The target is the anti-sigma F factor antagonist from Bacillota, a regulator of spore formation. The binding site is a largely helical surface where nonpolar side chains lie among small residues and a few charges. The binder is a nanobody, numbered sequentially along its chain rather than by an antibody scheme. Every structure and binding outcome here is computed, not measured.

Target sequence: MELTANITGNILICRVKGELDHHTAEEFRTFVDYNMENNPVKHLLLDLTHLSFMDSSGIGALIGRYKKVSSTGGRVMVVNENKQVSRVFEVSGIYEIIKSYSSISKAINDI

Starting nanobody: QVQLQESGGGLVQAGGSLRLSCAASGNTRLFKAIGWYRQAPGKEREFVAAIFGNIYTDYADSVKGRFTISRDNAKNTVYLQMNSLKPEDTAVYYCASANGDYWGQGTQVTVSS

The two are predicted to dock like this:
Amino acid sequence: MELTANITGNILICRVKGELDHHTAEEFRTFVDYNMENNPVKHLLLDLTHLSFMDSSGIGALIGRYKKVSSTGGRVMVVNENKQVSRVFEVSGIYEIIKSYSSISKAINDI
Amino acid sequence: QVQLQESGGGLVQAGGSLRLSCAASGNTRLFKAIGWYRQAPGKEREFVAAIFGNIYTDYADSVKGRFTISRDNAKNTVYLQMNSLKPEDTAVYYCASANGDYWGQGTQVTVSS
């Protein structure tokens, strides 16, 4: 799994490449939490464009980030076009708390 | 767009068990991600447990190992099985959609020593 972070305004943009599952979820949580805590950001945008797989551990990691970010008034947003990931989001009901966008610019413009 | 109704509360002695139900009516597409919350007198509402579809459950540390959340999709109902109840579990229990837009009326749980 590869993780990178960028900042635009008060938005932390984290790119996730590879798989987000029970093997990788802890690394993802640690990376996102560190960057949220050590930068002047309010919102989290997860660029999942290059994510090939997600399971229930991945969903749990996203929910955990949602709870942290929303506790300070921020939003969690995702960019995703992968069908497997979209199906996992749909069946879990995660779209009720996290909006999905087709591009980073669309997500940023919706704030 | 969805209505949530809790039931199953009551008075129970410490160490006892209760099962709470949260039944949904209306637009049940909004019933995939459901949580249980509780509020004791003079305290803020706190998270208890949540279920996301059929694939993810989450629990507050204070209830892990004692409470189990589950669902019956055919009945559009989410359950909270509460075992090994303690006096500090005394509260009004609410079910709610994960986004916080829809809440039930609450059901009282009282655990006596």

At the start, the binder's CDR2 loop makes most of the contacts. Its Phe52, Ile55 and Tyr56 cover the target's Ile59, Gly60, Ile63, Ser92 and Ile97. Binder Gly53 forms a backbone hydrogen bond with target Ser92, and binder Asp58 a salt bridge with target Lys67. From CDR1, Lys32 and Ala33 rest against target Gly93. Each round makes one or more swaps in the incumbent, the best binder so far.

## Round 1: Positions 52 and 99

Relative to the incumbent, Phe52 to Tyr with Asn99 to Tyr is predicted to strongly disfavor complex formation. Binder Phe52 lies against target Ile63, Ser92 and Ile97, while Asn99, in CDR3, only grazes target Glu96 and Ile97. The variant has no reliable pose, so we cannot tell whether the added hydroxyl at 52 or the new ring at 99 is responsible. Neither swap is kept.

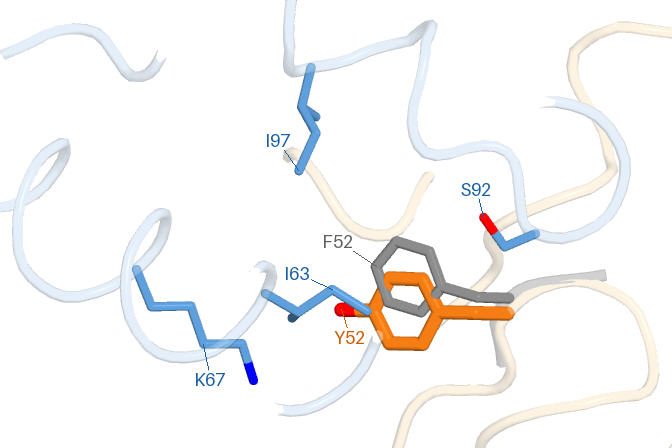
Phe52 to Tyr near target Ile63, Lys67, Ser92 and Ile97, with the old side chain gray, the new one orange and target residues blue. In every panel, a dashed line is a polar contact in that particular model; the description keeps to bonds found in a majority of the models.

## Round 2: Position 30

Introducing Leu30 to Thr leaves predicted affinity about the same. Both side chains merely brush target Glu96, so this CDR1 position probably has little nonpolar contact to lose. The incumbent stays.

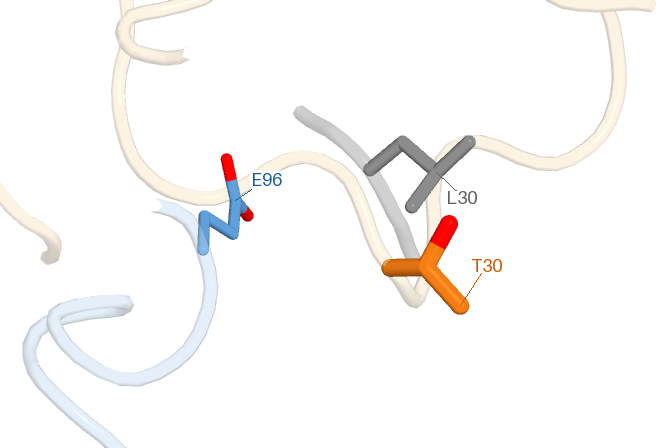
Leu30 to Thr beside target Glu96.

## Round 3: Positions 55 and 97

For Ile55 to Val with Ser97 to Asp, the computed binding outlook is strongly negative. Binder Ile55 rests on target Ser92, and valine offers one carbon fewer. Binder Ser97 has no consistent target contact, but aspartate adds a charge that could disturb CDR3. With no dependable pose, the causes cannot be separated, and both swaps are dropped.

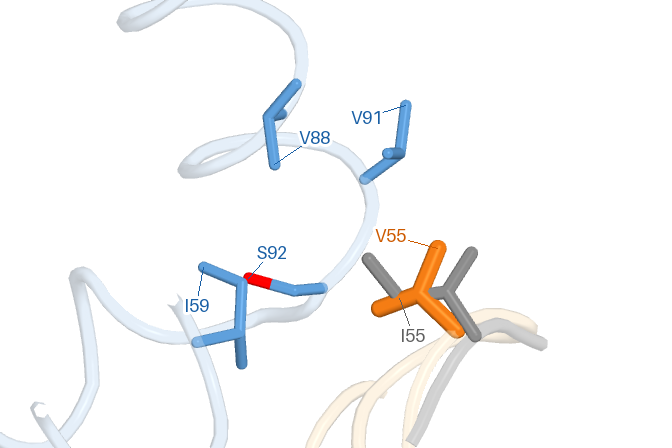
Ile55 to Val near target Ile59, Val88, Val91 and Ser92.

## Round 4: Position 52

Phe52 to Lys is predicted to render the binder far less potent at binding, and no convincing complex emerges. The original ring sits against target Ile63, Ser92 and Ile97. Lysine likely fails because it removes that broad surface and brings a charge among nonpolar side chains. Phe52 stays.

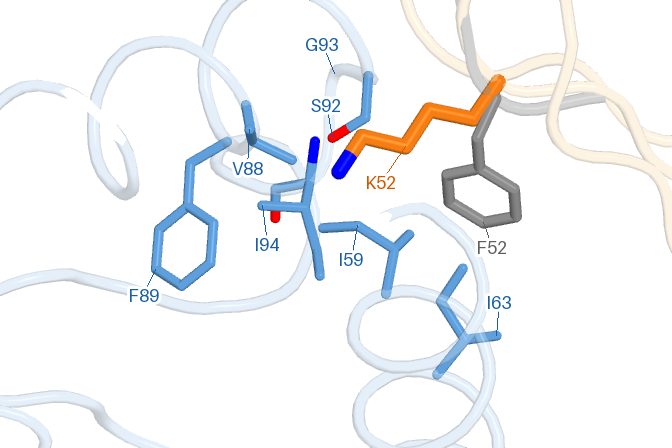
Phe52 to Lys, laid onto the earlier pose, near target Ile59, Ile63, Ser92 and Ile94.

## Round 5: Position 56

Compared with the incumbent, Tyr56 to Lys seems to disfavor the modelled complex. Lysine reaches the same target residues as tyrosine: Ile59, Gly60 and Ile63. Binder Phe52 even gains contact with target Ile94, and binder Ile55 with target Ile59. A flexible, charged chain probably covers this helix face less well than a flat ring, which can lie close over glycine. The swap is discarded.

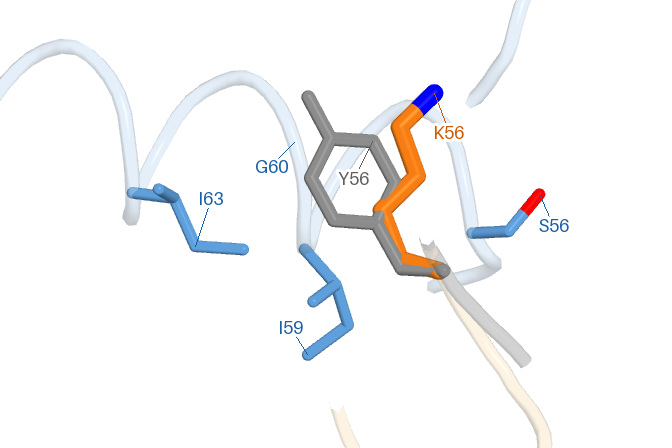
Tyr56 to Lys against target Ser56, Ile59, Gly60 and Ile63.

## Round 6: Positions 32 and 53

Introducing Lys32 to Arg and Gly53 to Arg sharply lowers predicted affinity. Binder Lys32 hydrogen-bonds to the backbone of target Glu90 and touches target Gly93, while binder Gly53 pairs backbone to backbone with target Ser92. That close approach may leave no room for arginine, but the variant has no trustworthy pose and neither swap is tested alone. The incumbent stands.

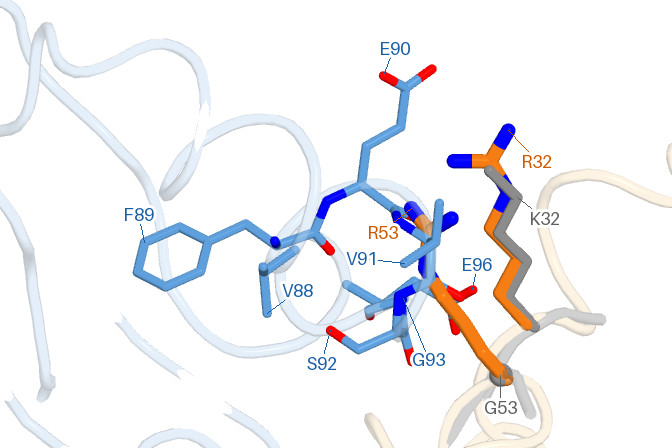
Lys32 to Arg and Gly53 to Arg, laid onto the earlier pose, near target Glu90, Val91, Ser92 and Gly93.

## Round 7: Positions 56 and 99

The predicted outlook for Tyr56 to Met with Asn99 to Trp is very unfavorable. Methionine removes the ring covering target Ile59, Gly60 and Ile63, and tryptophan adds bulk where asparagine only skims target Glu96 and Ile97. Either could hurt, and no reliable pose settles the matter. Both are set aside.

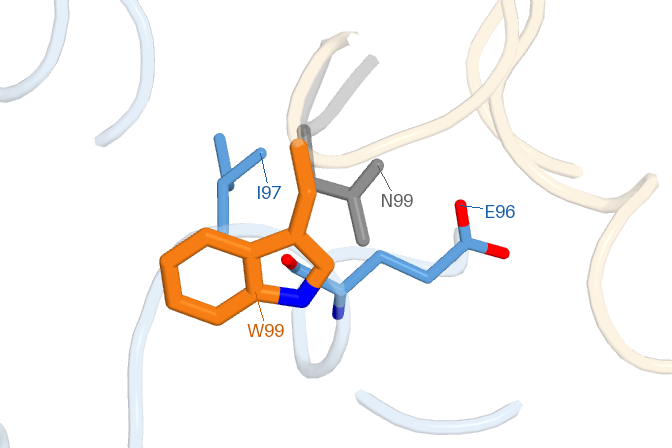
Asn99 to Trp, laid onto the earlier pose, beside target Glu96 and Ile97.

## Round 8: Positions 31 and 52

Phe31 to Leu with Phe52 to Tyr renders the binder more potent in the predictions. Binder Leu31, like the phenylalanine before it, only grazes target Glu96. Binder Tyr52 keeps target Ile63 and Ser92 but loses target Ile97, and binder Ala33 gains a backbone hydrogen bond to target Glu96. The pair, which shares the credit for now, forms the new incumbent.

Tyrosine can evidently fit at 52, which casts suspicion on Asn99 to Tyr in round 1, although position 31 also differs.

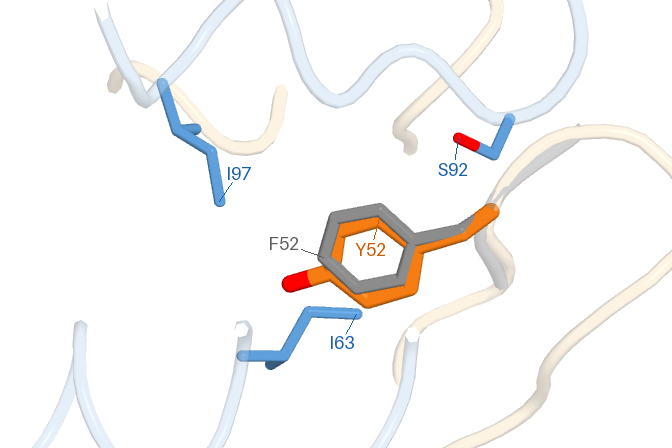
Phe52 to Tyr against target Ile63, Ser92 and Ile97.

## Round 9: Position 56

Against the incumbent, Tyr56 to Arg is predicted to disfavor complex formation. Arginine keeps target Ile59 and Gly60, touches target Ser56 and hydrogen-bonds to its backbone, while binder Ala33 gains contact with target Gly93. However, the contact with target Ile63 disappears, as does the salt bridge from binder Asp58 to target Lys67. As with lysine, a long, positive side chain seems a poor substitute for the ring. Tyr56 remains.

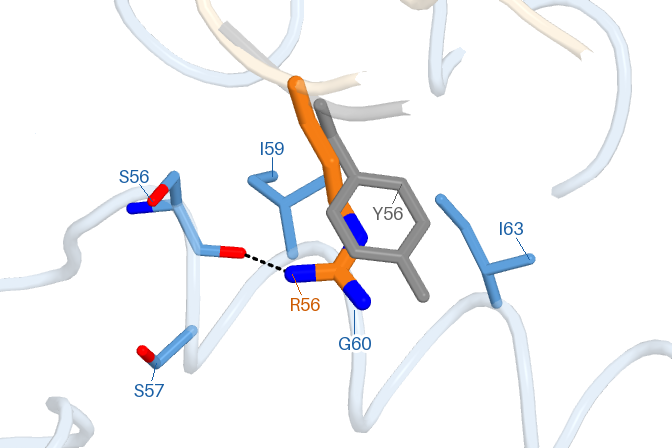
Tyr56 to Arg near target Ser56, Ile59, Gly60 and Ile63.

## Round 10: Position 98

Introducing Ala98 to Met raises predicted affinity. Both residues make only glancing contact with target Ile97, so the contacts do not explain the gain. Methionine may support CDR3 or shelter the nonpolar edge of the site. Met98 joins the incumbent.

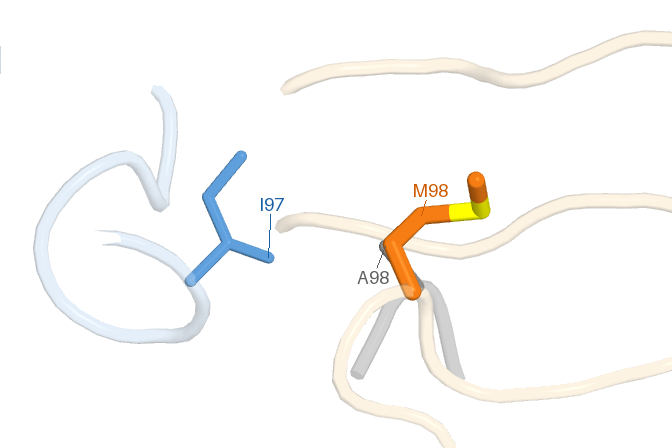
Ala98 to Met beside target Ile97.

## Round 11: Position 52

The computed outlook for reverting Tyr52 to Phe is negative. Phenylalanine keeps target Ile63 and Ser92 and regains target Ile97, while binder Lys32 picks up target Gly93. Extra contacts therefore need not mean a better design. This single swap isolates a preference for tyrosine's hydroxyl in the present background, though no hydrogen bond appears to account for it. Tyr52 is retained.

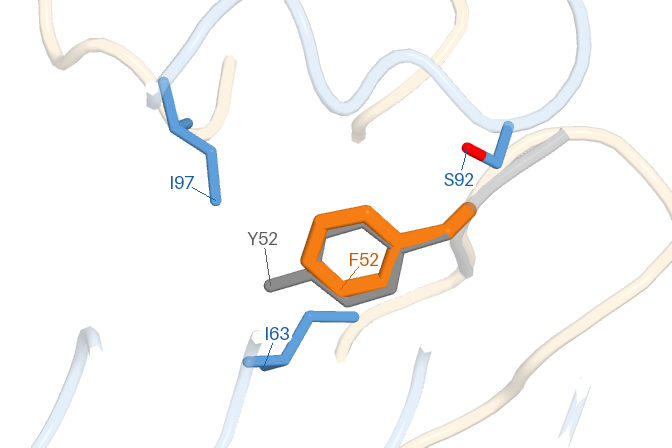
Tyr52 to Phe against target Ile63, Ser92 and Ile97.

## Round 12: Positions 55, 56 and 99

Together, Ile55 to His, Tyr56 to Gln and Asn99 to Val are predicted to make the binder much less potent. The first two put more polar groups where the binder covers target Ser92, Ile59, Gly60 and Ile63. The third alters a faint contact with target Glu96 and Ile97. Lost nonpolar packing is plausible, but without a credible pose no single swap can be blamed. None is kept.

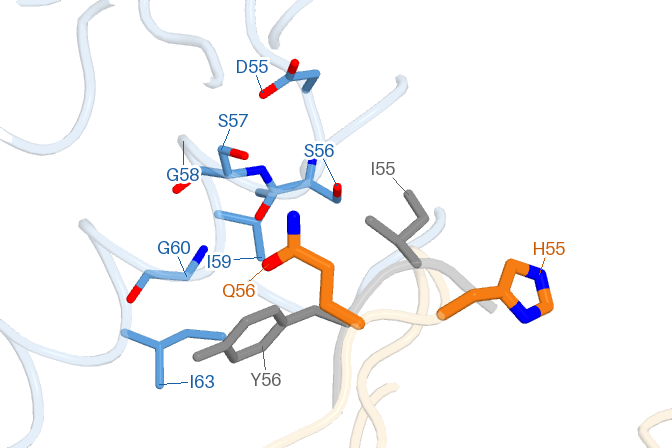
Tyr56 to Gln and Ile55 to His, laid onto the earlier pose, near target Ser56, Ile59, Gly60 and Ile63.

## Round 13: Position 55

Relative to the incumbent, Ile55 to Leu seems to leave predicted complex formation essentially unaffected. Leucine keeps the contact with target Ser92 and adds target Ser56. The two side chains match in size and nonpolar character, which may make them interchangeable here. The incumbent keeps Ile55.

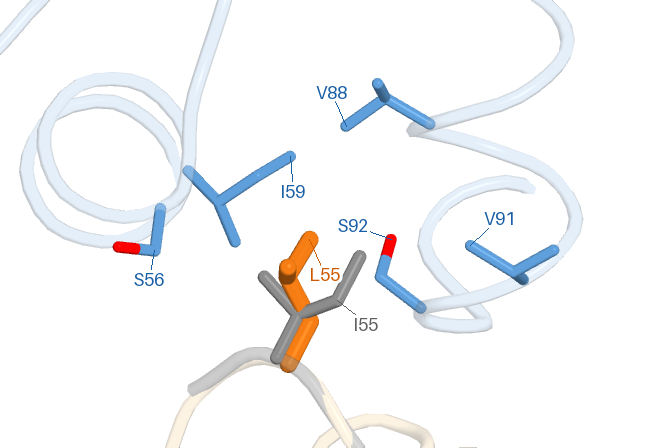
Ile55 to Leu near target Ser56, Ile59, Val88, Val91 and Ser92.

## Round 14: Positions 30, 34 and 55

Introducing Leu30 to Arg, Ile34 to Met and Ile55 to Leu increases predicted affinity. Binder Arg30 now lies against target Glu96, which leucine only brushed. Their opposite charges may help, although no salt bridge appears. Position 34 has no steady target contact before or after, and binder Leu55 again adds target Ser56 to Ser92. Since Leu55 alone was neutral, the gain probably involves Arg30, Met34 or the combination. All three enter the incumbent.

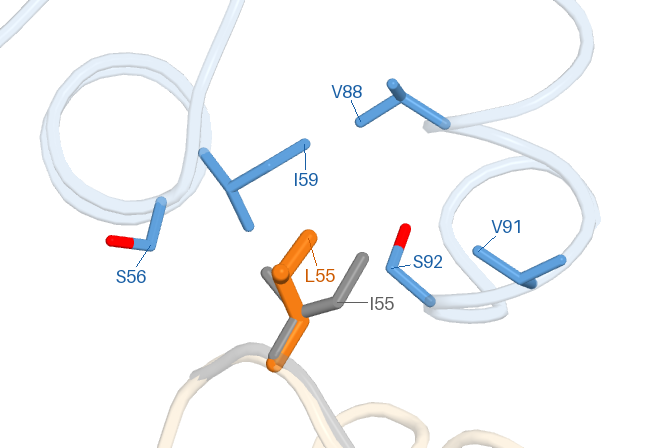
Ile55 to Leu near target Ser56, Ile59, Val88, Val91 and Ser92.

## Round 15: Positions 31 and 98

For Leu31 to Ser with Met98 to Ser, the modelled outlook is strongly negative. Binder Leu31 now makes a backbone hydrogen bond to target Glu96, and serine preserves it. Binder Ser98 still grazes target Ile97 and also brushes target Tyr66. Binder Lys32 gains a hydrogen bond and a salt bridge with target Glu90, and binder Ala33 presses against target Glu96.

These contacts do not explain the drop. Losing two nonpolar side chains may weaken the loops' own packing. Both swaps are rejected.

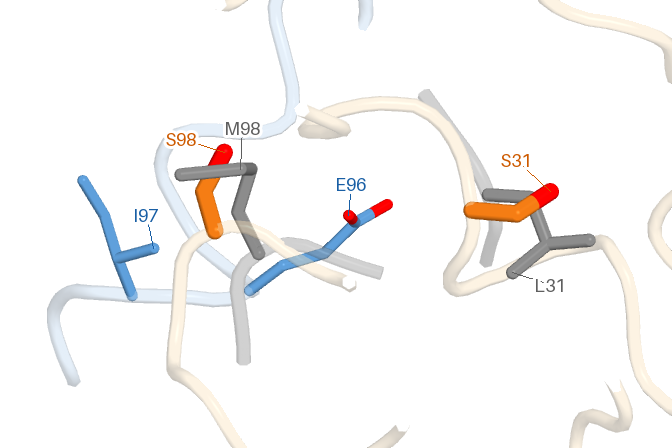
Met98 to Ser and Leu31 to Ser near target Glu96 and Ile97.

## Round 16: Positions 52, 53 and 56

Tyr52 to Phe, Gly53 to Tyr and Tyr56 to His are expected to render the binder far less potent, and they yield no dependable pose. The first was already unfavorable alone. The second adds a ring where the binder's backbone meets target Ser92, and the third puts a smaller, more polar ring over target Ile59, Gly60 and Ile63. Their shares of the loss are unknown, and the incumbent holds.

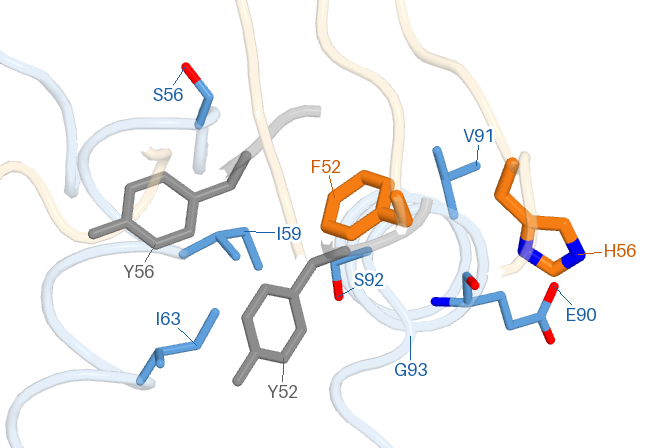
Tyr52 to Phe and Tyr56 to His near target Ser56, Ile59, Ile63 and Ser92.

## Round 17: Positions 30 and 98

Next to the incumbent, Arg30 to Gly with Met98 to Ala is predicted to disfavor the complex. Glycine reduces the packing on target Glu96 to a light touch, while alanine, like methionine, just skims target Ile97. Binder Asn99 gains a hydrogen bond to the backbone of target Glu96, apparently too little to compensate. Because Ala98 undoes the gain of round 10, the loss cannot be assigned to position 30 alone. Neither swap is carried forward.

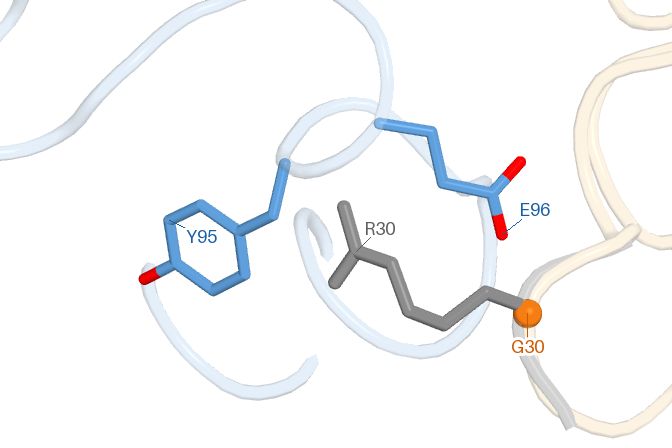
Arg30 to Gly beside target Tyr95 and Glu96.

## Round 18: Positions 33 and 98

Introducing Ala33 to Lys and Met98 to Tyr greatly lowers predicted affinity. Binder Ala33 sits against target Gly93 and makes a backbone hydrogen bond to target Glu96, so lysine may crowd a tight spot. Tyrosine also puts a rigid ring where methionine grazes target Ile97. No reliable pose distinguishes these possibilities, and both swaps are dropped.

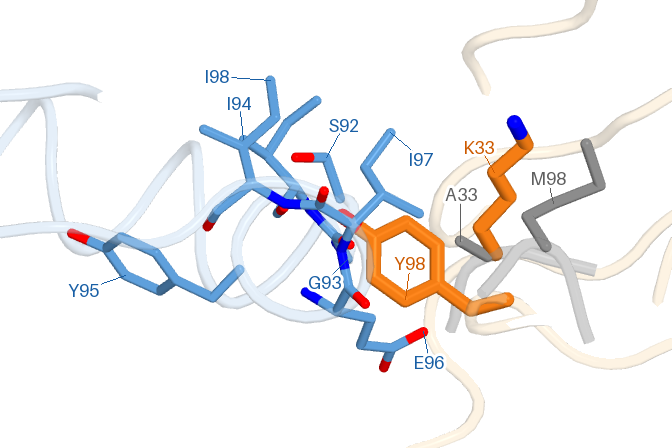
Ala33 to Lys and Met98 to Tyr, laid onto the earlier pose, near target Gly93, Glu96 and Ile97.

## What the target wants

The best design is the incumbent from round 14, carrying Arg30, Leu31, Met34, Tyr52, Leu55 and Met98. It is predicted to bind far better than the starting nanobody, with a confidently modelled interface.

Final nanobody: QVQLQESGGGLVQAGGSLRLSCAASGNTRRLKAMGWYRQAPGKEREFVAAIYGNLYTDYADSVKGRFTISRDNAKNTVYLQMNSLKPEDTAVYYCASMNGDYWGQGTQVTVSS

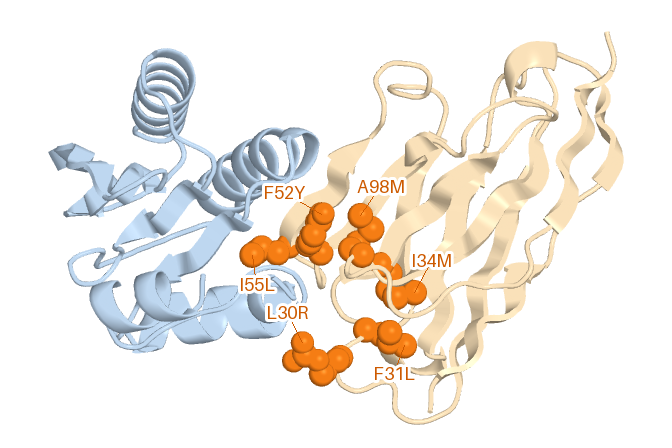
The whole final complex, with the target pale blue, the binder pale orange and side chains that differ from the start as orange spheres.

The predictions favor an aromatic, largely nonpolar CDR2. Binder Tyr52 covers target Ile63 and Ser92, and binder Tyr56 covers target Ile59, Gly60 and Ile63. Leucine and isoleucine serve about equally at binder position 55. The favored design also retains Gly53 for its backbone bond with target Ser92, and Asp58, never varied, for its salt bridge with target Lys67.

In CDR1, binder Leu31, Lys32 and Ala33 all make backbone hydrogen bonds to target Glu96, with Arg30 resting against that same residue. Binder Lys32 also lies on target Glu90 and Val91, and the small Ala33 fits against target Gly93. In CDR3, the predictions prefer methionine to alanine at 98 despite its slight contact.

The clearest thing to avoid is a positive side chain in place of the rings at binder positions 52 and 56. Enlarging Ala33 or Gly53, replacing Asn99, and putting serine at both 31 and 98 also look unfavorable, though that evidence comes only from combined swaps.